# Mutations at the interface between a nanobody and a Merismopedia glauca nuclease

The surface covered by the binder, a nanobody, comprised a loop and two helical stretches of a nuclease from Merismopedia glauca CCAP 1448/3. Leucine, valine and alanine side chains lay there among glutamines and charged residues. All structures and binding changes described here were predicted by computation, and none was observed experimentally.

Target sequence: MNRKNAFYPFLFPVNFLANWASTLFSTVAVVTLIAPQATGQTQLLELSCPEQQKLLTQAAIGLEYPSESDYPLSYFRFSQIGSFPTASTFAYLVRSREPAIQINAEEFFQKATRIYPGMSQQQILTAKRFKVLEAALKANYTQLTIYRIGTVEVYIYIAGINSCGLTGLQTVEIET

Starting nanobody: EVQLVESGGGLVQAGGSLRLSCVASGIDDPLLFMAWYRQPPGNERDWVATIFFGIKLYADSVKGRFTVSRDNAKNTLYLQMNSLEPEDTATYYCWDPLNGIWGQGTLVTVSS

In silico complex, binder last:
């Protein structure tokens, strides 16, 4: 019996045919109806906590946050924190009495990844590295926020919540 | 415009091997951050493997059996799948997190 013929007439890929197949729904196999929930949506990596740290640490190697004095980014973890604290509560968690605010992570990365005419090659490479960092963070968290603590030495925490707790990357911005 | 096209799927018996390819077009930079996902029949899309700079990460269910790799000269991501099991039956997708782009998938069927 020649049952090893591997040539199945393949249904169209669900993601590509969503716009086409919506009018021809009767030809779609039951299996293909499950794919729509994955279309265009971020799927998280299912990393262990050491693997998450390894990925985020790699994203930060040789990357500095540009300000009056450039600082590297370092991994942080509060394993027992399961939801986003307020900015003042977060300052208490990191043992700071400095003023603290919380800012939108999308606005932060919009600024960090922006490229304009007149940037040096190093500035362009740094912006591209922050775009890779943003992609790595979004692959590990559904929601991100930024805590900023201090006024001259501003401690910046790029934070998310997942099964590893309140985790992310910390850096310093020098304001004068 | 970034586009991803998977190939190399097919019917294979348990214990067999397949190599999947994902050819990327419209990419100016190396394939720094790429992933493989799979969607078993009737189920959610699951993460399989990630390549990120020099790091390769795998879901527990495929560790030791699957290997992710890339050839930047060909803009191609690979998934070498060894010791295939019927539970590996799925549509396999490549994912570019940087551009937010999925491929259209390639079907792998593992018969017992």
């Amino acid at each position: 019996m020649n049952r090893k013929n591997a040539f199945y007439p393949f249904l169209f890929p669900v993601n590509f045919l969503a716009n086409w197949a919506s009018t021809l729904f009767s030809t779609v196999a039951v299996v293909t109806l499950i794919a729509p929930q994955a279309t265009g949506q971020t799927q998280l990596l299912e990393l262990s906590c050491p693997e998450q740290q390894k990925l985020l640490t790699q994203a930060a190697i040789g990357l500095e946050y540009p300000s009056e004095s450039d600082y590297p980014l370092s991994y942080f973890r509060f394993s027992q924190i399961g939801s986003f604290p307020t900015a003042s509560t977060f300052a208490y968690l990191v043992r700071s009495r400095e003023p603290a605010i919380q800012i939108n992570a999308e606005e932060f990365f919009q600024k960090a990844t922006r490229i304009y005419p007149g940037m040096s090659q190093q500035q362009i490479l740094t912006a591209k590295r922050f775009k890779v960092l943003e992609a790595a963070l979004k692959a590990n968290y559904t929601q991100l926020t930024i805590y900023r603590i201090g006024t001259v030495e501003v401690y910046i925490y790029i934070a998310g919540i997942n099964s590893c707790g309140l985790t992310g990357l910390q850096t310093v911005e020098i304001e004068t | 415009e970034v586009q991803l096209v998977e190939s190399g799927g097919g019917l294979v018996q348990a214990g067999g091997s397949l190599r999947l390819s994902c050819v990327a077009s419209g990419i100016d930079d190396p394939l720094l951050f790429m992933a493989w996902y799979r969607q078993p029949p009737g189920n959610e899309r699951d993460w399989v493997a990630t390549i990120f700079f020099g790091i390769k990460l795998y879901a527990d269910s495929v560790k030791g059996r699957f290997t992710v790799s890339r050839d930047n000269a060909k803009n191609t991501l690979y998934l070498q799948m060894n010791s295939l099991e019927p539970e590996d039956t799925a549509t396999y997708y490549c994912w570019d997190p940087l551009n937010g782009i999925w491929g259209q998938g390639t079907l792998v069927t593992v018969s017992s």

Residues were numbered sequentially along each chain, not by an antibody scheme. Initially, the nanobody's framework lay against the target loop Gln43–Leu47, and CDR2 against the helix spanning Glu51–Ala59. All three CDRs reached the helix bearing Val132–Ala139. Each step mutated the incumbent, the best design up to that point.

## Phe52Arg/Phe53Tyr/Leu57Asn

All three mutations fell in CDR2. Binder Phe52 had bridged the helices at target Leu55, Gln58, Ala59, Val132 and Ala136. Phe53 had touched target Gln58 and Val132, and Leu57 had covered target Leu47, Glu51 and Leu55.

Evaluation of the variant predicted far poorer binding, and it was discarded. No reliable pose emerged, plausibly because charged and polar side chains suited this largely nonpolar patch poorly.

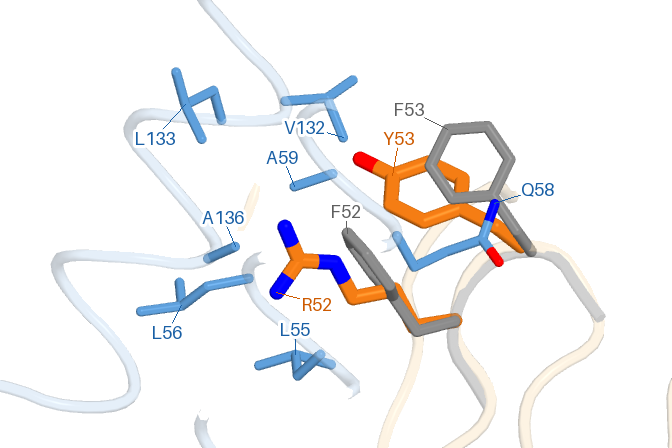
Phe52Arg and Phe53Tyr are overlaid on the earlier pose near target Leu55, Gln58 and Val132, with old side chains gray, new ones orange and target residues blue. Each close-up shows one of several predicted models, with close polar atoms joined by dashes; a bond that most other predictions lack is treated as absent in the text.

## Phe52Asn/Ile55Leu

This step replaced the bridging Phe52 together with CDR2 Ile55, which had rested on target Lys54.

Predicted binding suffered, and the starting design was kept. In a different pose, Asn52 hydrogen-bonded to the backbone of target Gln58, and binder Leu55 met target Ile61. One polar bond probably could not replace the ring's broad packing.

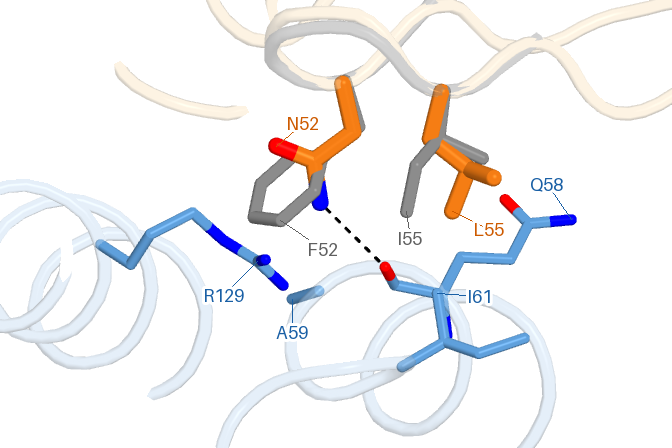
Phe52Asn and Ile55Leu appear near target Gln58 and Ile61, with the old binder overlaid on the new pose.

## Thr50Leu/Leu57Val

In CDR2, Thr50 had only grazed target Leu45, whereas Leu57 had spanned target Leu47, Glu51 and Leu55.

The nanobody ended up binding worse in the model and was not retained. Leu50 made only marginal contacts, and Val57 no longer reached target Leu55. The pose shifted, and framework Tyr37 lost its hydrogen bond to the backbone of target Leu44. Valine may have been too short for this site.

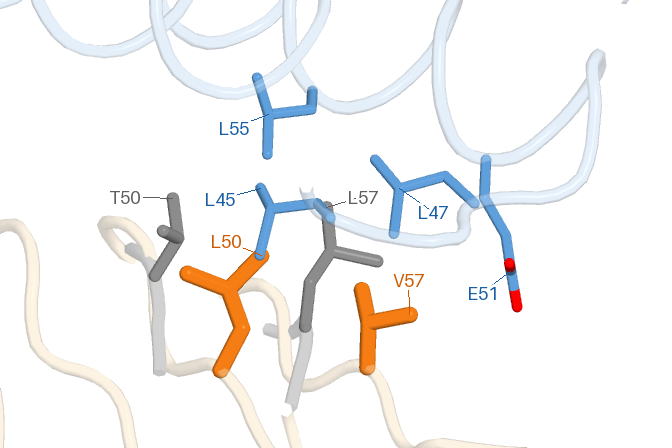
Leu57Val and Thr50Leu are shown with target Leu45, Leu47, Glu51 and Leu55.

## Phe53Ile/Ile55Met/Leu98Phe

Binder Phe53 had contacted target Gln58 and Val132, and Ile55 target Lys54. In CDR3, Leu98 had lain on target Val132 and Ala135.

The variant behaved computationally as a severely compromised binder and was dropped. It had no dependable pose. A ring at position 98 might have crowded the helix, but that mutation was not tested alone.

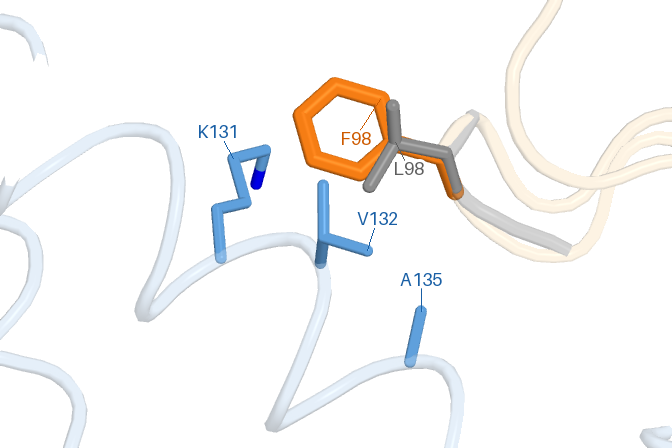
Leu98Phe is overlaid on the earlier pose beside target Lys131, Val132 and Ala135.

## Phe52Leu/Phe53Tyr

This step altered the adjacent CDR2 phenylalanines, both of which had touched target Gln58 and Val132.

The result was better predicted binding, and the variant became the incumbent. Leu52 kept only target Leu55 and Ala59, while Tyr53 lay against target Gln58, Ala59 and Val132 and hydrogen-bonded to Arg129. As the pose shifted, binder Asp29 gained a salt bridge to target Lys128, and binder Phe33 left target Leu45. The new polar interactions plausibly outweighed the lost packing.

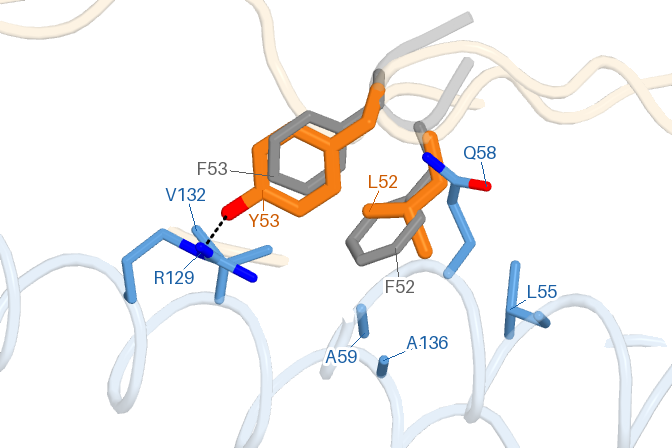
Phe52Leu and Phe53Tyr are shown with target Leu55, Gln58, Ala59, Arg129 and Val132.

## Tyr53Gly/Ile55Leu/Asn99Arg

Binder Tyr53 had linked both helices, and Ile55 had by now lain along target Lys54, Leu55 and Gln58. Asn99 in CDR3 had lacked a stable contact.

The calculations suggested poorer binding, so the incumbent stood. Gly53 merely brushed target Gln58, binder Leu55 kept the isoleucine's partners, and Arg99 found none. Losing the tyrosine's ring and hydrogen bond was the likeliest cause, despite added packing by binder Leu52 and Trp95.

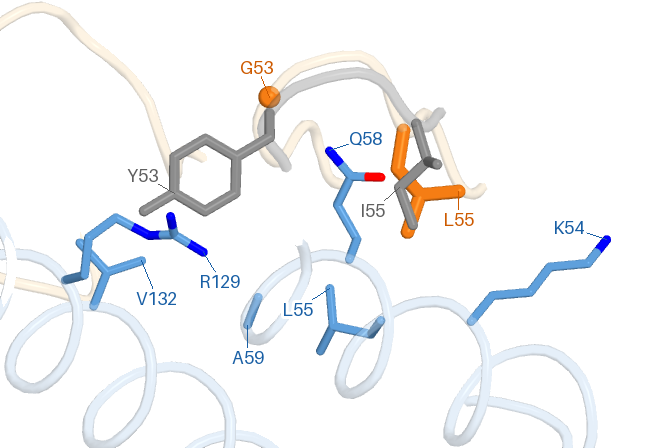
Ile55Leu and Tyr53Gly are shown with target Lys54, Gln58, Arg129 and Val132.

## Asp29Val/Leu57Gly

Asp29 in CDR1 had paired with target Lys128, and binder Leu57 had covered target Leu47, Glu51 and Leu55.

Modelled binding suffered greatly, and neither mutation was kept. Val29 touched Lys128 without a charge to offer, and Gly57 made no steady contact. In the shifted pose, binder Asp28 took over the salt bridge, but binder Phe33, Tyr37 and Trp47 each lost packing. The missing leucine therefore seemed the more costly change.

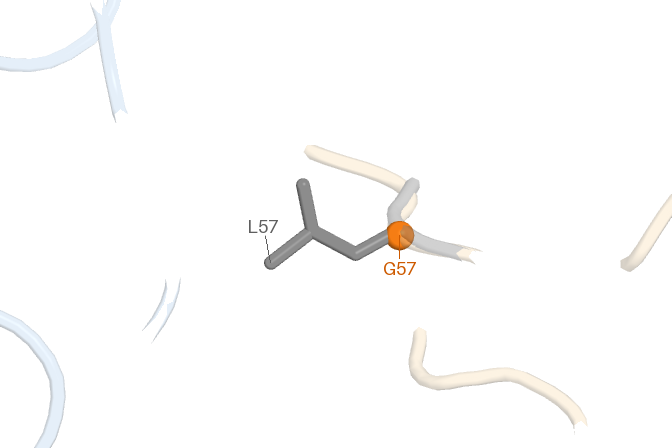
Leu57Gly is shown with the old binder overlaid on the new pose and no target residue near enough to draw.

## Leu52Phe/Pro97Ile/Leu98Trp

Binder Leu52 had sat on target Leu55 and Ala59. In CDR3, Pro97 had skimmed target Ala135, and Leu98 had contacted Val132.

The nanobody ended up with far worse predicted binding and was set aside. It could not be placed with confidence. Because Phe52 had fitted in the starting design, the enlarged CDR3 residues were the stronger suspects.

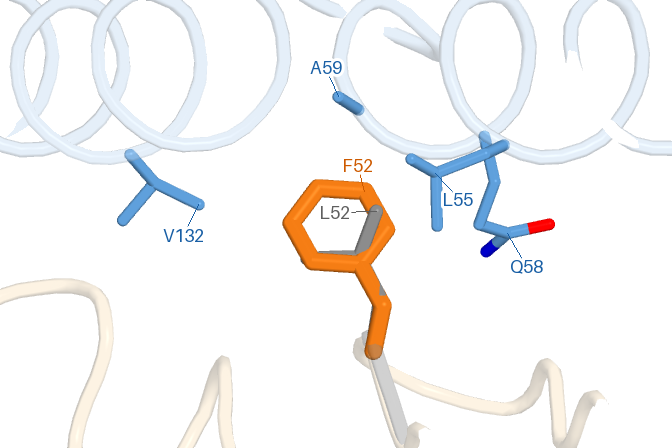
Leu52Phe is overlaid on the earlier pose near target Leu55, Gln58, Ala59 and Val132.

## Leu52Trp/Gly54Tyr/Leu98Trp

Aromatic residues replaced binder Leu52, which had touched target Leu55 and Ala59, Gly54, which had grazed target Gln58, and Leu98, which had met target Val132.

In the model, this variant behaved as a much weaker binder and was rejected. No pose was well defined. Three large side chains may have prevented a close approach to the helices.

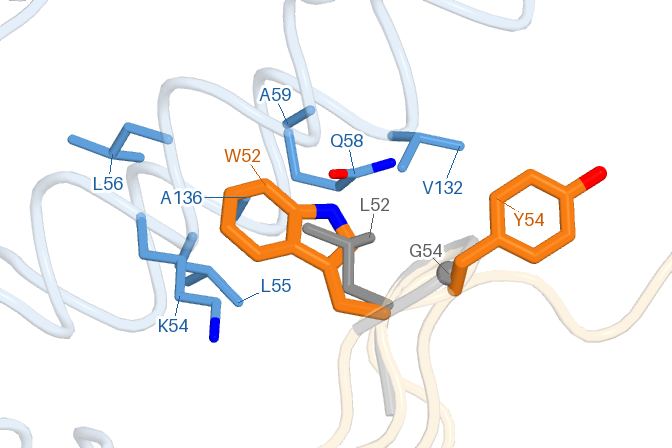
Leu52Trp and Gly54Tyr are overlaid on the earlier pose near target Leu55, Gln58 and Ala59.

## Phe33Leu/Tyr53Phe/Leu57Tyr

Phe33 in CDR1 had covered target Ala135 and Ala136. Binder Tyr53 had bonded to target Arg129, and Leu57 had occupied the patch around target Leu47.

Predicted binding fell sharply, leaving the incumbent in place. Without a trustworthy pose, the cause remained uncertain. Phe53 lacked the hydroxyl that had bound Arg129, and Leu33 may have covered the alanines less fully than a flat ring.

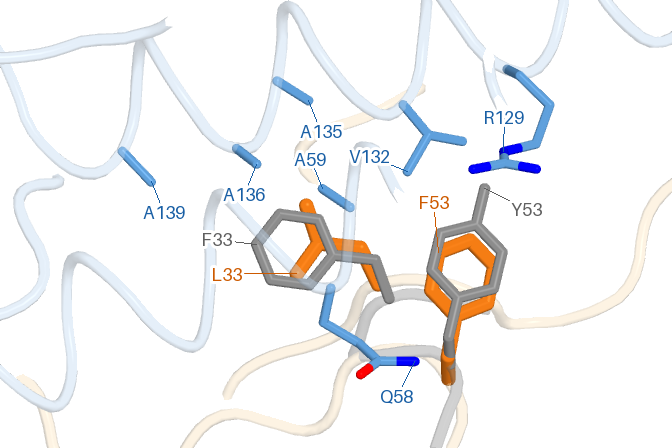
Tyr53Phe and Phe33Leu are shown with target Arg129, Val132, Ala135 and Ala136.

## Leu52Asn/Ile55Lys/Leu57Trp

Binder Leu52, Ile55 and Leu57 had formed an aliphatic strip along CDR2, each touching target Leu55.

The prediction pointed to much poorer binding, and the variant was abandoned. No convincing pose was found. Two polar residues and a bulky indole probably disrupted the strip's fit against the helix.

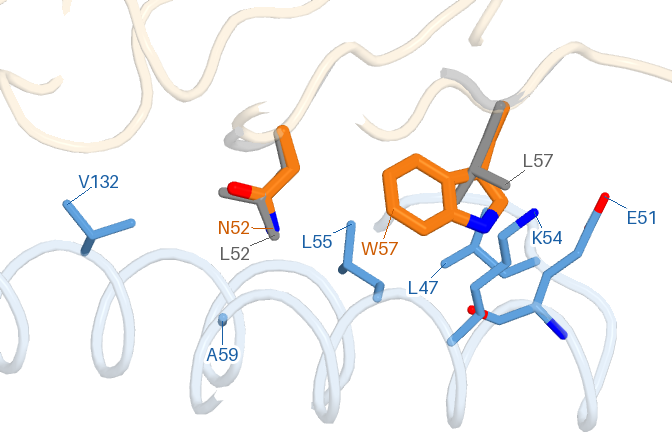
Leu57Trp and Leu52Asn are overlaid on the earlier pose near target Leu47, Glu51, Leu55 and Ala59.

## Tyr53Phe/Leu57Asn/Leu98Met

Binder Tyr53 had hydrogen-bonded to target Arg129, Leu57 had rested on target Leu47, Glu51 and Leu55, and Leu98 on target Val132.

Computed binding deteriorated severely, and the incumbent remained. The pose was unresolved. Removing the hydroxyl and placing an amide against the target's leucines could both have contributed.

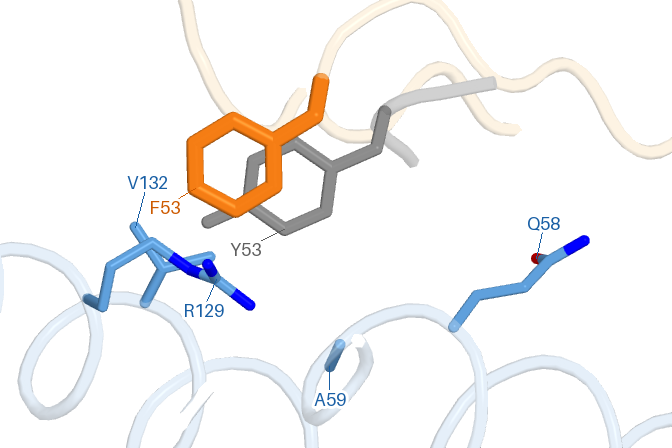
Tyr53Phe is shown with target Gln58, Ala59, Arg129 and Val132.

## Gly54Asp/Ile55Leu/Pro97Ala

Binder Gly54 and Pro97 had made glancing contacts with target Gln58 and Ala135, respectively. Ile55 had lain along target Lys54, Leu55 and Gln58.

The nanobody ended up with better predicted binding, and all three mutations were carried forward. The new residues kept the same partners. Elsewhere, binder Phe33 gained target Leu45 and Leu55, Leu52 gained target Gln58, and Tyr53 lost target Ala59. Subtle repacking may have helped, but the mutated residues' own contacts did not explain the gain.

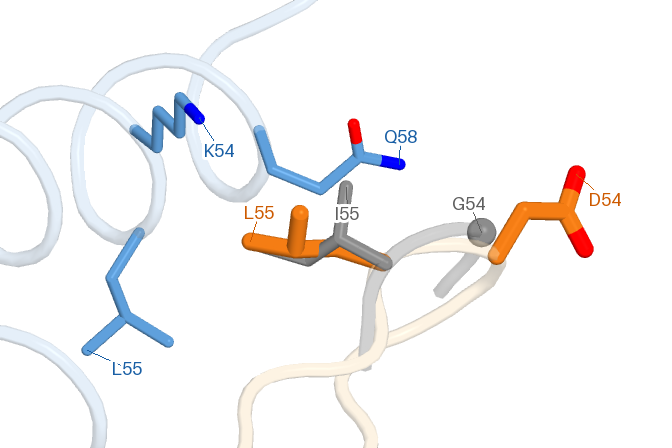
Ile55Leu and Gly54Asp are shown with target Lys54, Leu55 and Gln58.

## Pro30Gly/Leu32Ile/Leu98Val

In CDR1, Pro30 had made no lasting contact, and Leu32 had scarcely reached target Val132. Binder Leu98 had touched target Lys131 and Val132.

The variant behaved as an improved binder in the model and became the incumbent. Ile32 and Val98 both pressed on Val132, while Gly30 stayed unengaged. Binder Asp29 added packing against target Lys128, and Thr50 against target Leu45. The β-branched side chains may have fitted more closely around Val132, although no mutation was isolated.

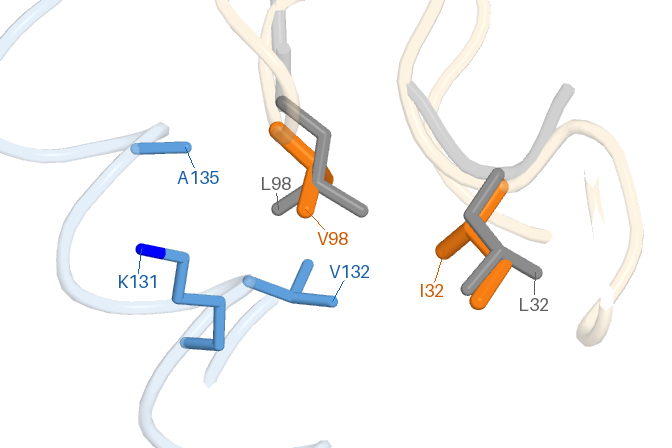
Leu98Val and Leu32Ile are shown with target Lys131, Val132 and Ala135.

## Tyr53Ser/Tyr58Trp/Ala97Val

Binder Tyr53 had engaged target Gln58, Val132 and Arg129. Binder Tyr58 and Ala97 had lightly touched target Glu51 and Ala135, respectively.

The outcome was weaker predicted binding, and the incumbent was kept. Ser53 retained only target Gln58, while Trp58 and Val97 stayed peripheral. Binder Ile32 lost target Val132, and Phe33 lost target Ala139. Serine carried a hydroxyl but was probably too short to reach Arg129.

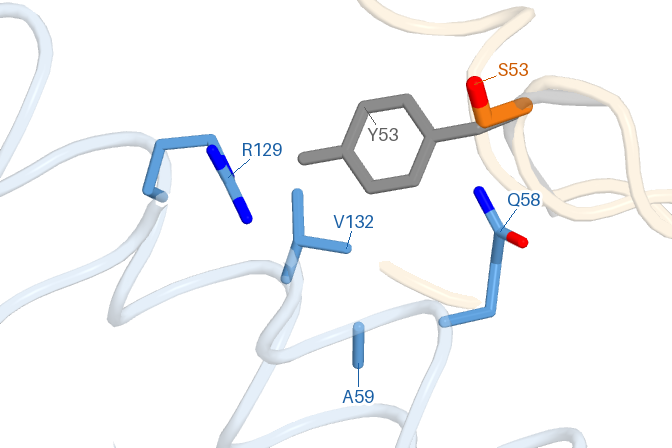
Tyr53Ser is shown with target Gln58, Ala59, Arg129 and Val132.

## The final design

The best design carried Pro30Gly/Leu32Ile/Phe52Leu/Phe53Tyr/Gly54Asp/Ile55Leu/Pro97Ala/Leu98Val. It was predicted to bind far better than the starting nanobody, through a confidently modelled interface.

Final nanobody: EVQLVESGGGLVQAGGSLRLSCVASGIDDGLIFMAWYRQPPGNERDWVATILYDLKLYADSVKGRFTVSRDNAKNTLYLQMNSLEPEDTATYYCWDAVNGIWGQGTLVTVSS

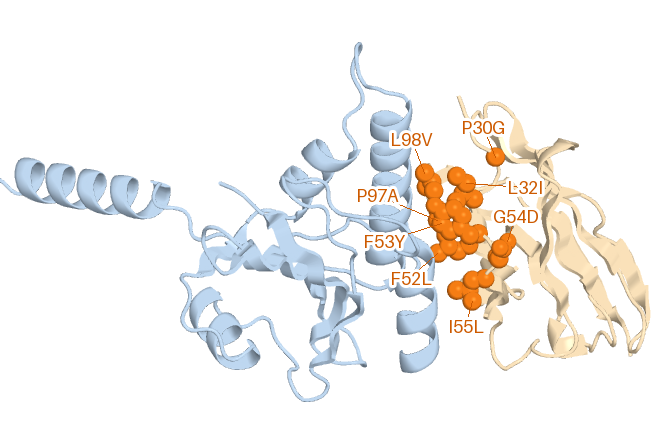
The whole final complex is shown with the target pale blue, the binder pale orange and side chains that differ from the start as orange spheres.

## What the target favored in a binder

The predictions favored medium-sized aliphatic residues at binder positions 52, 55 and 57, around target Leu55. At position 53 they favored tyrosine, which packed against both helices and hydrogen-bonded to target Arg129. Compact Ile32 and Val98 suited target Val132, Phe33 covered the nearby target alanines, and Asp29 complemented target Lys128. The unchanged framework held the target loop through Tyr37, Trp47 and Trp102 and paired Lys63 with target Glu51.

The predictions disfavored every variant that replaced binder Leu57 or Tyr53, put a polar or charged residue at position 52, or put an aromatic one at position 98. Because mutations always came in groups, these preferences remained inferences from combinations.